# Editing a minibinder against a Xenorhabdus DUF5405 domain-containing protein

Target sequence, possibly a single domain of the protein: MRIDLGQYVITSDSRAYTLNKKTVSLRGKNAGREYLTPFRYYTNLRELVRCVIRLGVDGNDIKTLQQLSERIEEIAENFAAREAGC

Starting binder: MMSFLELLNADPKLKKKFIDSMKEFRKNVEKLKKKFEKNGGKDEEKVMEEFMDGLTDVSEDIFKELL

The two are predicted to dock like this:
């Protein structure tokens, strides 16, 4: 089981979820080869999801409730526009 | 969470479910903002954690469909 989130890749087997950092070789004879570095291990999907969300919040320097609210509204507006057939 | 959007484009059923969940979550965000303002703007970190928990719940439901 594998979910590609771009910068991160979620892999799962029968008992565990692994959050990996993705590195893609862009040069040399190994160009295009993906390299995954395990970052976090979880047995609980909820904890995995919480970590992914926290990484997104930290990566956008969201530190206040107002910043979080503005980001949520921005995401909702983007999805509303796409749903309307844009 | 930005890479999450690319994942949703791969499955139309999941995309619709996410959009519907975001509409409901958006309404809850407005309610929580009003409650925070009525409380005089105190305990902002606690309210932020409540937002994060709600966002985690919605996202977990979506990831269950993928995994």
């Amino acid at each position: 089981m594998r979910i590609d989130l771009g910068q991160y890749v979620i892999t799962s087997d029968s008992r565990a979820y692994t959050l990996n950092k993705k590195t893609v070789s862009l040069r040399g004879k190994n160009a295009g080869r993906e390299y995954l570095t395990p970052f976090r291990y979880y047995t609980n999907l909820r904890e995995l999801v919480r970590c992914v969300i926290r990484l997104g919040v930290d990566g956008n320097d969201i530190k206040t409730l107002q910043q979080l609210s503005e980001r949520i509204e921005e995401i909702a507006e983007n999805f509303a526009a796409r749903e309307a057939g844009c | 969470m930005m890479s999450f959007l690319e994942l949703l484009n791969a499955d139309p059923k999941l995309k619709k479910k996410f959009i519907d969940s975001m509409k409901e979550f958006r309404k809850n965000v407005e309610k929580l903002k009003k409650k925070f303002e009525k409380n005089g703007g105190k305990d902002e970190e606690k309210v932020m954690e409540e937002f994060m928990d709600g966002l985690t719940d919605v996202s977990e439901d979506i990831f269950k469909e993928l995994l």

All structures here are computer-generated, and the binding effects are predicted from them rather than measured.

## Mutant 1

The starting binder is the first reference, the design to beat. It cannot be placed reliably on the target, so its contacts are unknown. What follows from changing phenylalanine 51 to isoleucine, in its third helix?

Prediction: A gain, making this mutant the reference. Binder Ile51 rests against target Leu68. The smaller, branched side chain may fit this hydrophobic surface more easily than a ring.

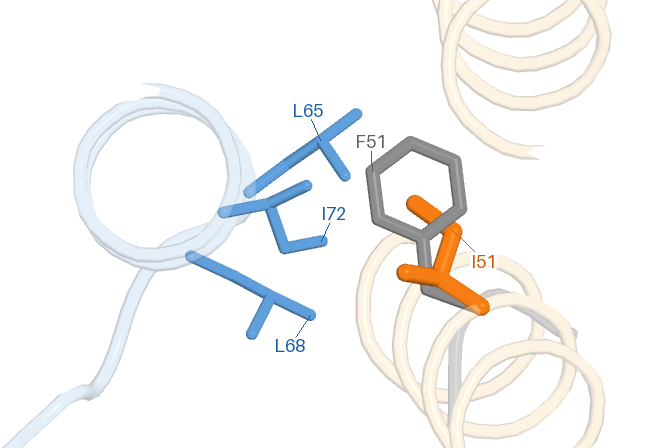
Phenylalanine 51 (gray) to isoleucine (orange), with target Leu65, Leu68 and Ile72 in blue. Throughout, dashed lines are the polar contacts of just the one model drawn; some don't hold up in repeat predictions, and the text doesn't count them.

## Mutant 2

At the binder's C-terminus, Leu66 touches target Ile3, while Leu67 touches target Met1, Ile3, Tyr17 and Leu45. What is the effect of leucine 66 to isoleucine together with leucine 67 to methionine?

Prediction: The pair is tolerated, and the reference stays. Ile66 still meets target Ile3, and Met67 keeps its predecessor's partners except Met1. Both replacements are hydrophobic, which probably preserves most of the packing.

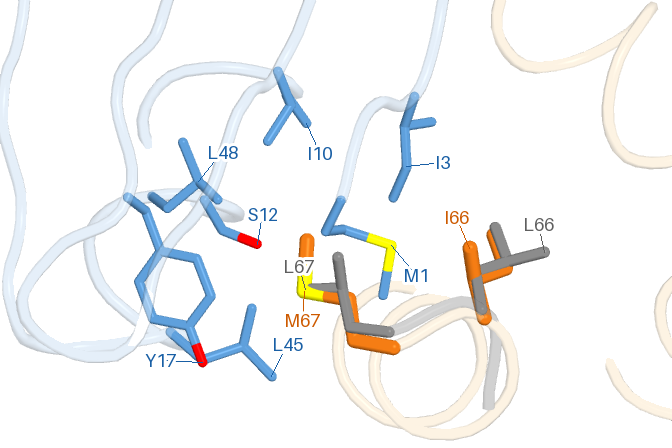
Leucine 66 to isoleucine and leucine 67 to methionine, near target Met1, Ile3, Tyr17 and Leu45.

## Mutant 3

Binder Asp57, in helix 3, forms a salt bridge with target Arg46. Does lengthening it, aspartate 57 to glutamate, matter?

Prediction: Essentially no change, so the edit is dropped. Glu57 only grazes target Arg46, and binder Thr56 loses its contact with that arginine. The original salt bridge seems to contribute little.

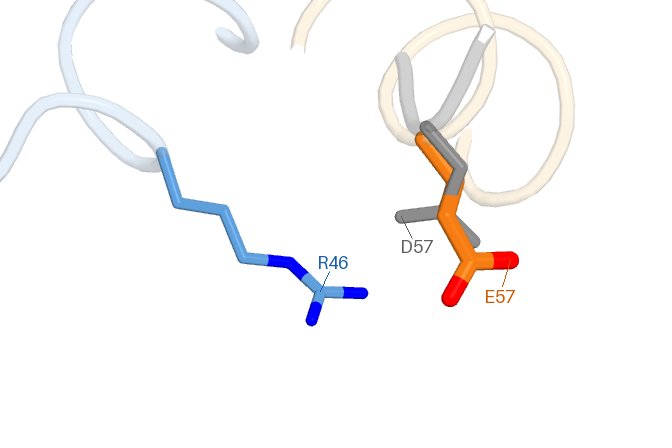
Aspartate 57 to glutamate, beside target Arg46.

## Mutant 4

Met1, in the binder's N-terminal loop, lies against target Ile75. How does methionine 1 to serine fare?

Prediction: It comes out ahead and becomes the reference. Ser1 sits against target Arg2. Binder Phe4 gains packing with target Ile3 and a backbone-to-backbone hydrogen bond with target Asp4. Binder Leu5 reaches target Arg82, though binder Leu67 leaves target Leu45. Removing the methionine may free the terminus to lie along the target's strand.

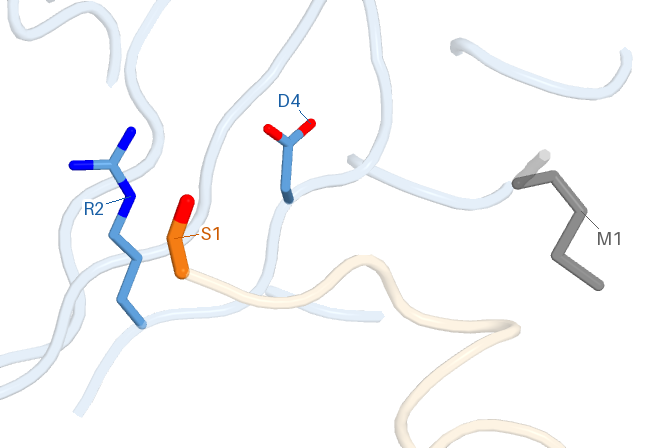
Methionine 1 to serine, with the old binder overlaid on the new pose near target Arg2 and Asp4.

## Mutant 5

Binder Phe25, in helix 2, contacts target Ile72. What does adding a hydroxyl, phenylalanine 25 to tyrosine, do?

Prediction: Computed affinity is about the same, and the reference is retained. Tyr25 also contacts target Ile72, suggesting that the ring does the same job with or without the hydroxyl.

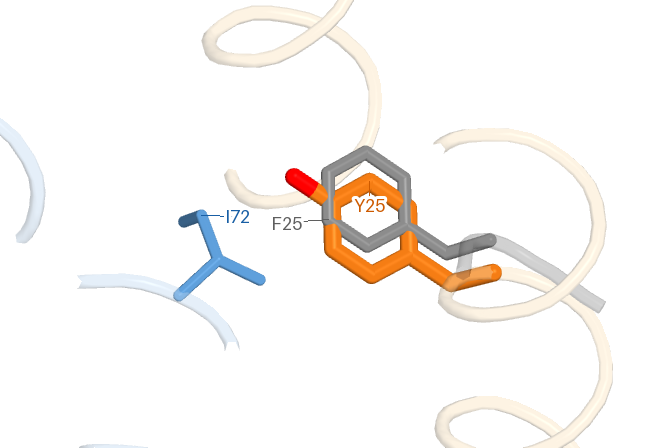
Phenylalanine 25 to tyrosine, beside target Ile72.

## Mutant 6

Binder Leu66 ends helix 3 against target Ile3. What happens on changing leucine 66 to asparagine?

Prediction: A loss, so leucine stays. Asn66 still touches target Ile3, but binder Phe4 loses its backbone hydrogen bond to target Asp4, and binder Leu67 leaves target Ile10. A polar amide is a poor partner for isoleucine and may loosen both ends of the binder, which meet here.

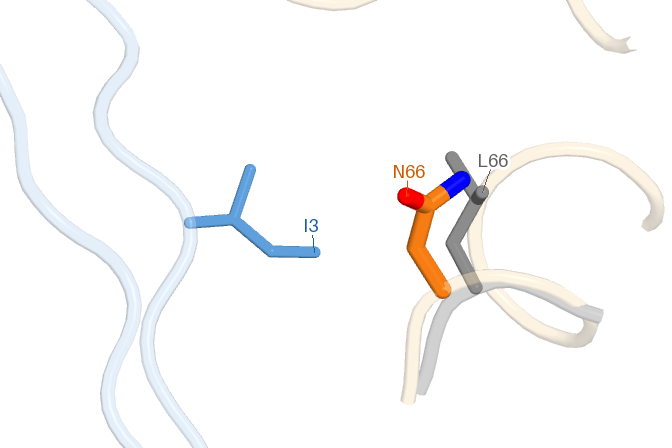
Leucine 66 to asparagine, beside target Ile3.

## Mutant 7

In binder helix 3, Asp53 brushes target Arg46 and Arg50, and Leu66 contacts target Ile3. What comes of aspartate 53 to leucine plus leucine 66 to arginine?

Prediction: The mutant falls behind and is set aside. Leu53 has no stable target contact, while Arg66 remains on target Ile3. Binder Phe4 loses target Ile3 and its hydrogen bond to Asp4, and binder Leu5 loses target Arg82. The resemblance to mutant 6 suggests that position 66 prefers a nonpolar residue, although either edit could be responsible.

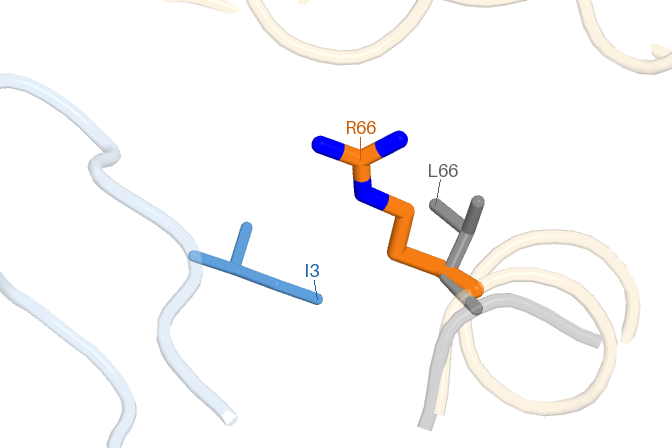
Leucine 66 to arginine, beside target Ile3.

## Mutant 8

Binder Glu44, in helix 3, lies against target Thr64 and Leu65 and hydrogen-bonds to the Leu65 backbone. What is the effect of glutamate 44 to aspartate?

Prediction: A large loss, and the reference stands. The binder can no longer be placed with confidence. Aspartate keeps the charge but is one carbon shorter, so it plausibly cannot reach the target backbone.

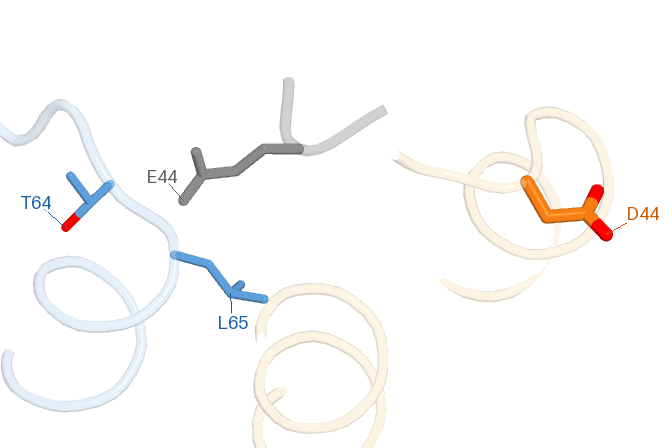
Glutamate 44 to aspartate, overlaid on the reference pose near target Thr64 and Leu65.

## Mutant 9

What if the same binder residue, hydrogen-bonded to target Leu65 and touching Thr64, becomes hydrophobic through glutamate 44 to isoleucine?

Prediction: Modelled affinity is far lower, and the edit is discarded. Ile44 makes only glancing contact with target Leu65, and its side chain cannot accept a hydrogen bond. That loss apparently outweighs a new salt bridge between binder Glu49 and target Arg50.

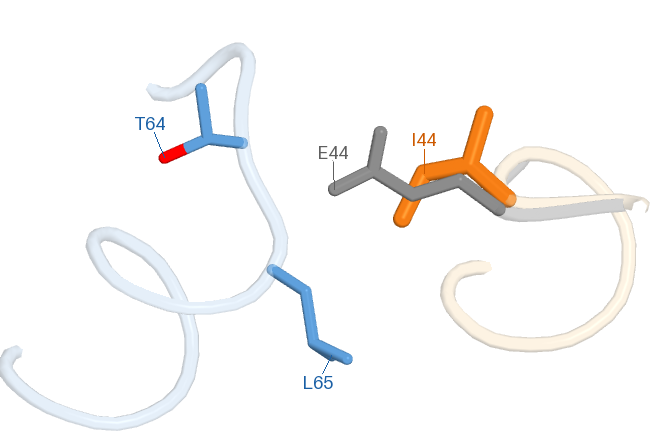
Glutamate 44 to isoleucine, with target Thr64 and Leu65.

## Mutant 10

In binder helix 3, Glu60 lies across target Leu45 and Arg46, forming a salt bridge with the latter, and Phe63 contacts target Ile3, Ile10, Leu45 and Val49. How do glutamate 60 to leucine and phenylalanine 63 to leucine fare together?

Prediction: They are tolerated, without displacing the reference. Leu60 keeps both neighbours but no salt bridge, and Leu63 keeps only target Ile3. Binder Leu5, Leu7 and Leu67 lose target Arg82, Ile3 and Ile10, respectively. A new salt bridge from binder Asp53 to target Arg50 may compensate, but the contacts do not fully explain the tie.

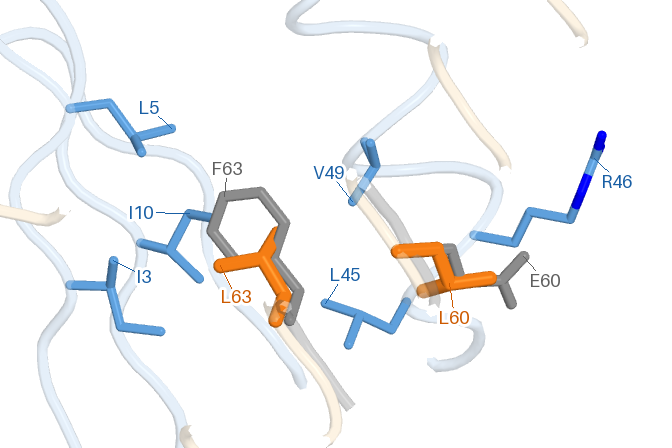
Glutamate 60 to leucine and phenylalanine 63 to leucine, near target Ile3, Ile10, Leu45, Arg46 and Val49.

## Mutant 11

Binder Phe25 presents its ring to target Ile72. What does phenylalanine 25 to leucine do?

Prediction: The edit is advantageous and is carried forward. Leu25 keeps target Ile72, while binder Met22, Arg26 and Val29 gain target Ile75, Glu73 and Ser69, respectively. Binder Leu5 loses target Arg82. Smaller than phenylalanine or tyrosine, leucine probably lets helix 2 settle closer to the target.

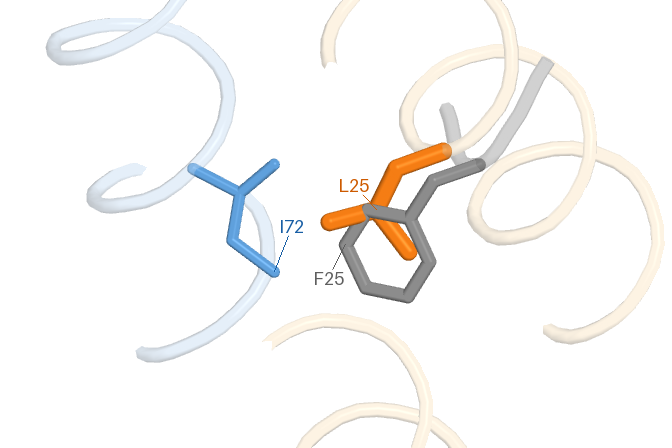
Phenylalanine 25 to leucine, beside target Ile72.

## Mutant 12

Binder Glu44 still touches target Thr64 and Leu65 and bonds to the latter's backbone. What follows from glutamate 44 to phenylalanine?

Prediction: The edit is expected to destabilize the complex severely and is not kept. No reliable binding arrangement emerges. Taken with aspartate and isoleucine, this suggests that the site needs both glutamate's reach and its hydrogen-bond acceptor.

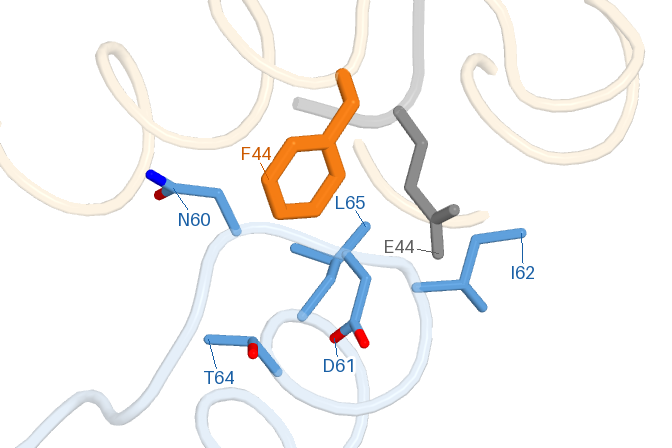
Glutamate 44 to phenylalanine, near target Asn60, Asp61, Ile62, Thr64 and Leu65.

## Mutant 13

Ser3, in the binder's opening loop, skims target Asp4, and binder Asp57 pairs with target Arg46. What results from serine 3 to threonine with aspartate 57 to tryptophan?

Prediction: Computed affinity is higher, and both edits enter the reference. Thr3 settles against target Asp4 and Trp57 against target Arg46. Binder Phe4 gains target Phe79, binder Leu67 gains target Arg2, and binder Asp53 forms a salt bridge with target Arg50. Binder Thr56 and Phe63 lose target Arg46 and Leu45, respectively. An indole ring can pair favorably with arginine, which may help, but neither edit is tested alone.

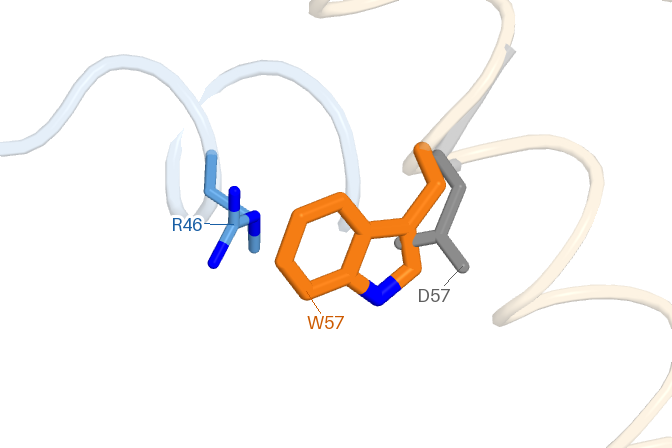
Aspartate 57 to tryptophan, beside target Arg46.

## Mutant 14

The binder's terminal Leu67 nestles among target Met1, Arg2, Ile3, Ile10, Ser12, Tyr17 and Leu45. How does leucine 67 to asparagine fare?

Prediction: It is highly damaging, and the reference holds. Asn67 retains only target Met1, and binder Phe4 loses target Phe79. This largely hydrophobic pocket accepts methionine in mutant 2, so it probably needs a nonpolar occupant.

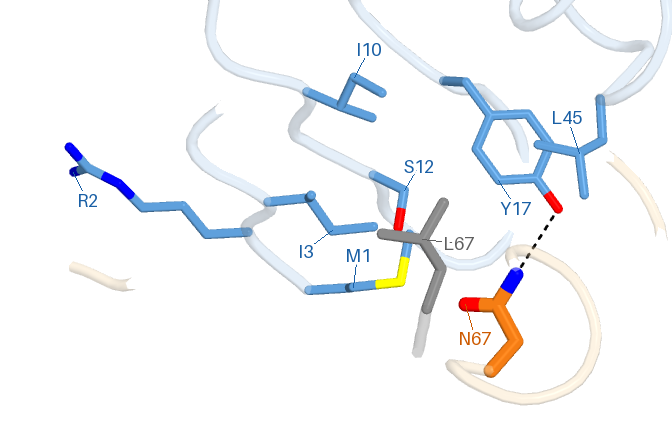
Leucine 67 to asparagine, among target Met1, Ile3, Ile10, Tyr17 and Leu45.

## Mutant 15

Binder Phe18, in helix 2, meets target Phe79, and binder Phe63 contacts target Ile3, Leu5, Ile10 and Val49. What is the effect of phenylalanine 18 to tyrosine plus phenylalanine 63 to tyrosine?

Prediction: The pair is expected to stabilize the complex, giving a new reference. Both rings keep their partners, and binder Met52 gains target Arg54. The contacts reveal no clear role for either hydroxyl, and the credit cannot be divided.

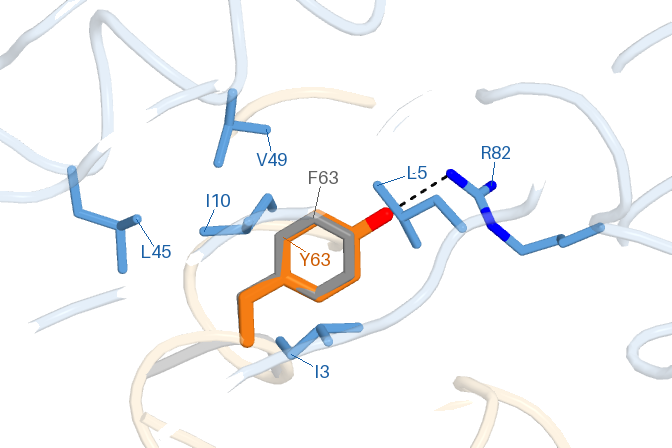
Phenylalanine 63 to tyrosine, near target Ile3, Leu5, Ile10 and Val49.

## Mutant 16

Binder Lys33, in helix 2, lies along target Leu65 and Ser69 and hydrogen-bonds to Gln66 and Ser69. Binder Leu66 touches target Ile3. What comes of lysine 33 to threonine with leucine 66 to isoleucine?

Prediction: The mutant comes out far behind, and neither edit is kept. Its position on the target is uncertain. Because Ile66 is tolerated in mutant 2, the likelier cause is that threonine is too short to make lysine's hydrogen bonds, though that edit is not isolated.

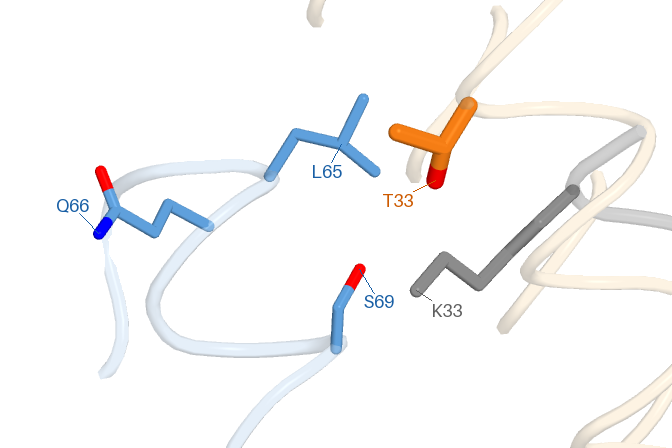
Lysine 33 to threonine, with target Leu65, Gln66 and Ser69.

## Mutant 17

Met2, in the binder's opening loop, lightly contacts target Asp4. What does methionine 2 to asparagine do?

Prediction: A large loss, leaving the reference unchanged. The binder shifts, and Asn2 grazes target Arg71. Binder Phe4 trades target Ile3 and the Asp4 hydrogen bond for target Val52 and Ile53. Binder Tyr18 gains target Ile75, while binder Lys33 loses its hydrogen bond to target Ser69. Methionine may help orient the terminus, since its own slight contact does not explain the effect.

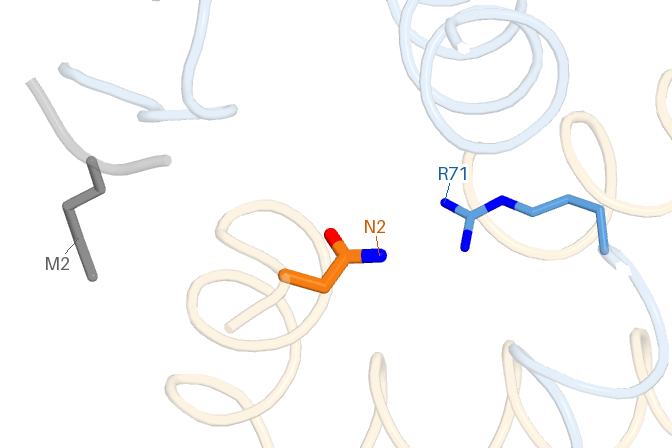
Methionine 2 to asparagine, with the old binder overlaid on the new pose near target Arg71.

## Mutant 18

Binder Tyr18 rests on target Phe79, while binder Glu60 contacts target Leu45 and forms a salt bridge with Arg46. How do tyrosine 18 to glutamine and glutamate 60 to asparagine fare together?

Prediction: Modelled affinity is much lower, and both edits are dropped. No dependable pose remains. Glutamine removes an aromatic ring, and asparagine offers neither glutamate's charge nor the nonpolar surface of the leucine tolerated in mutant 10. Either change could be responsible.

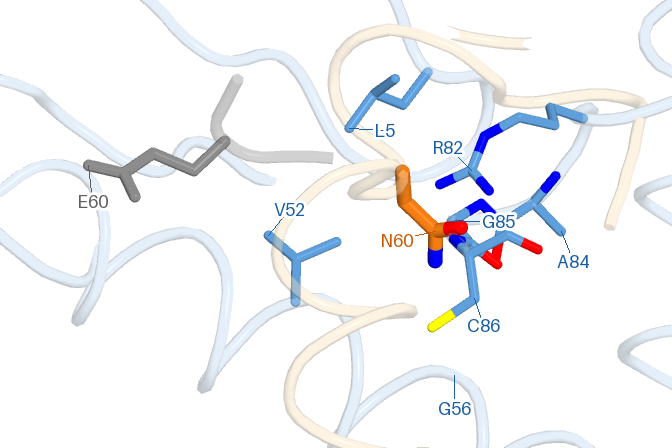
Glutamate 60 to asparagine, overlaid on the reference pose, with target Leu5, Val52, Gly56 and Arg82 among the residues drawn.

## What the predictions favor

The best design is mutant 15: SMTFLELLNADPKLKKKYIDSMKELRKNVEKLKKKFEKNGGKDEEKVMEEIMDGLTWVSEDIYKELL

It carries Ser1, Thr3, Tyr18, Leu25, Ile51, Trp57 and Tyr63, has a confidently modelled interface, and comes out far ahead of the start in the prediction.

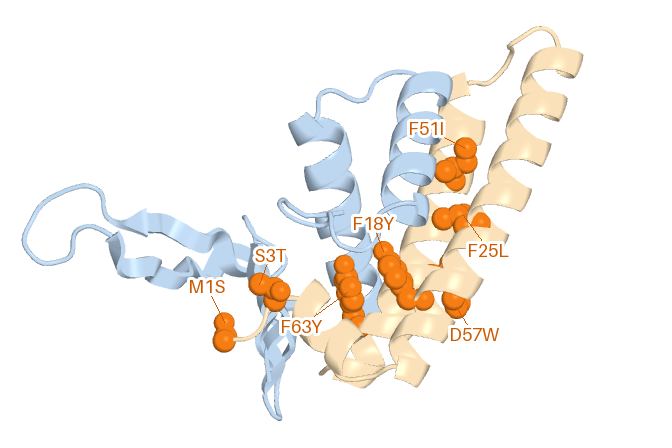
The final complex, with the target pale blue, the binder pale orange and side chains that differ from the start as orange spheres.

Along the target helix bearing Leu65, Leu68 and Ile72, the predictions favor medium-sized aliphatic residues, binder Leu25 and Ile51, over aromatic rings. Near that helix's start they favor long hydrogen-bonding side chains: binder Glu44 and, less certainly, Lys33. Binder Tyr18 covers target Phe79 beyond its other end, where a ring appears useful.

Around target Ile3, Ile10 and Tyr17, they favor hydrophobic residues at binder positions 66 and 67, with Tyr63 packing alongside. Binder Ser1 and Met2 appear to support the backbone pairing of binder Phe4 with target Asp4.

Target Arg46, Arg50 and Arg54 pair with binder Glu60, Asp53 and Glu49, respectively. At Arg46, however, packing seems able to replace a salt bridge, as with binder Trp57.

The predictions argue against shortening binder Glu44 or making it hydrophobic, placing polar residues at 66 or 67, and putting asparagine at 2. On the weaker evidence of paired edits, they also discourage threonine at 33, glutamine at 18 and asparagine at 60.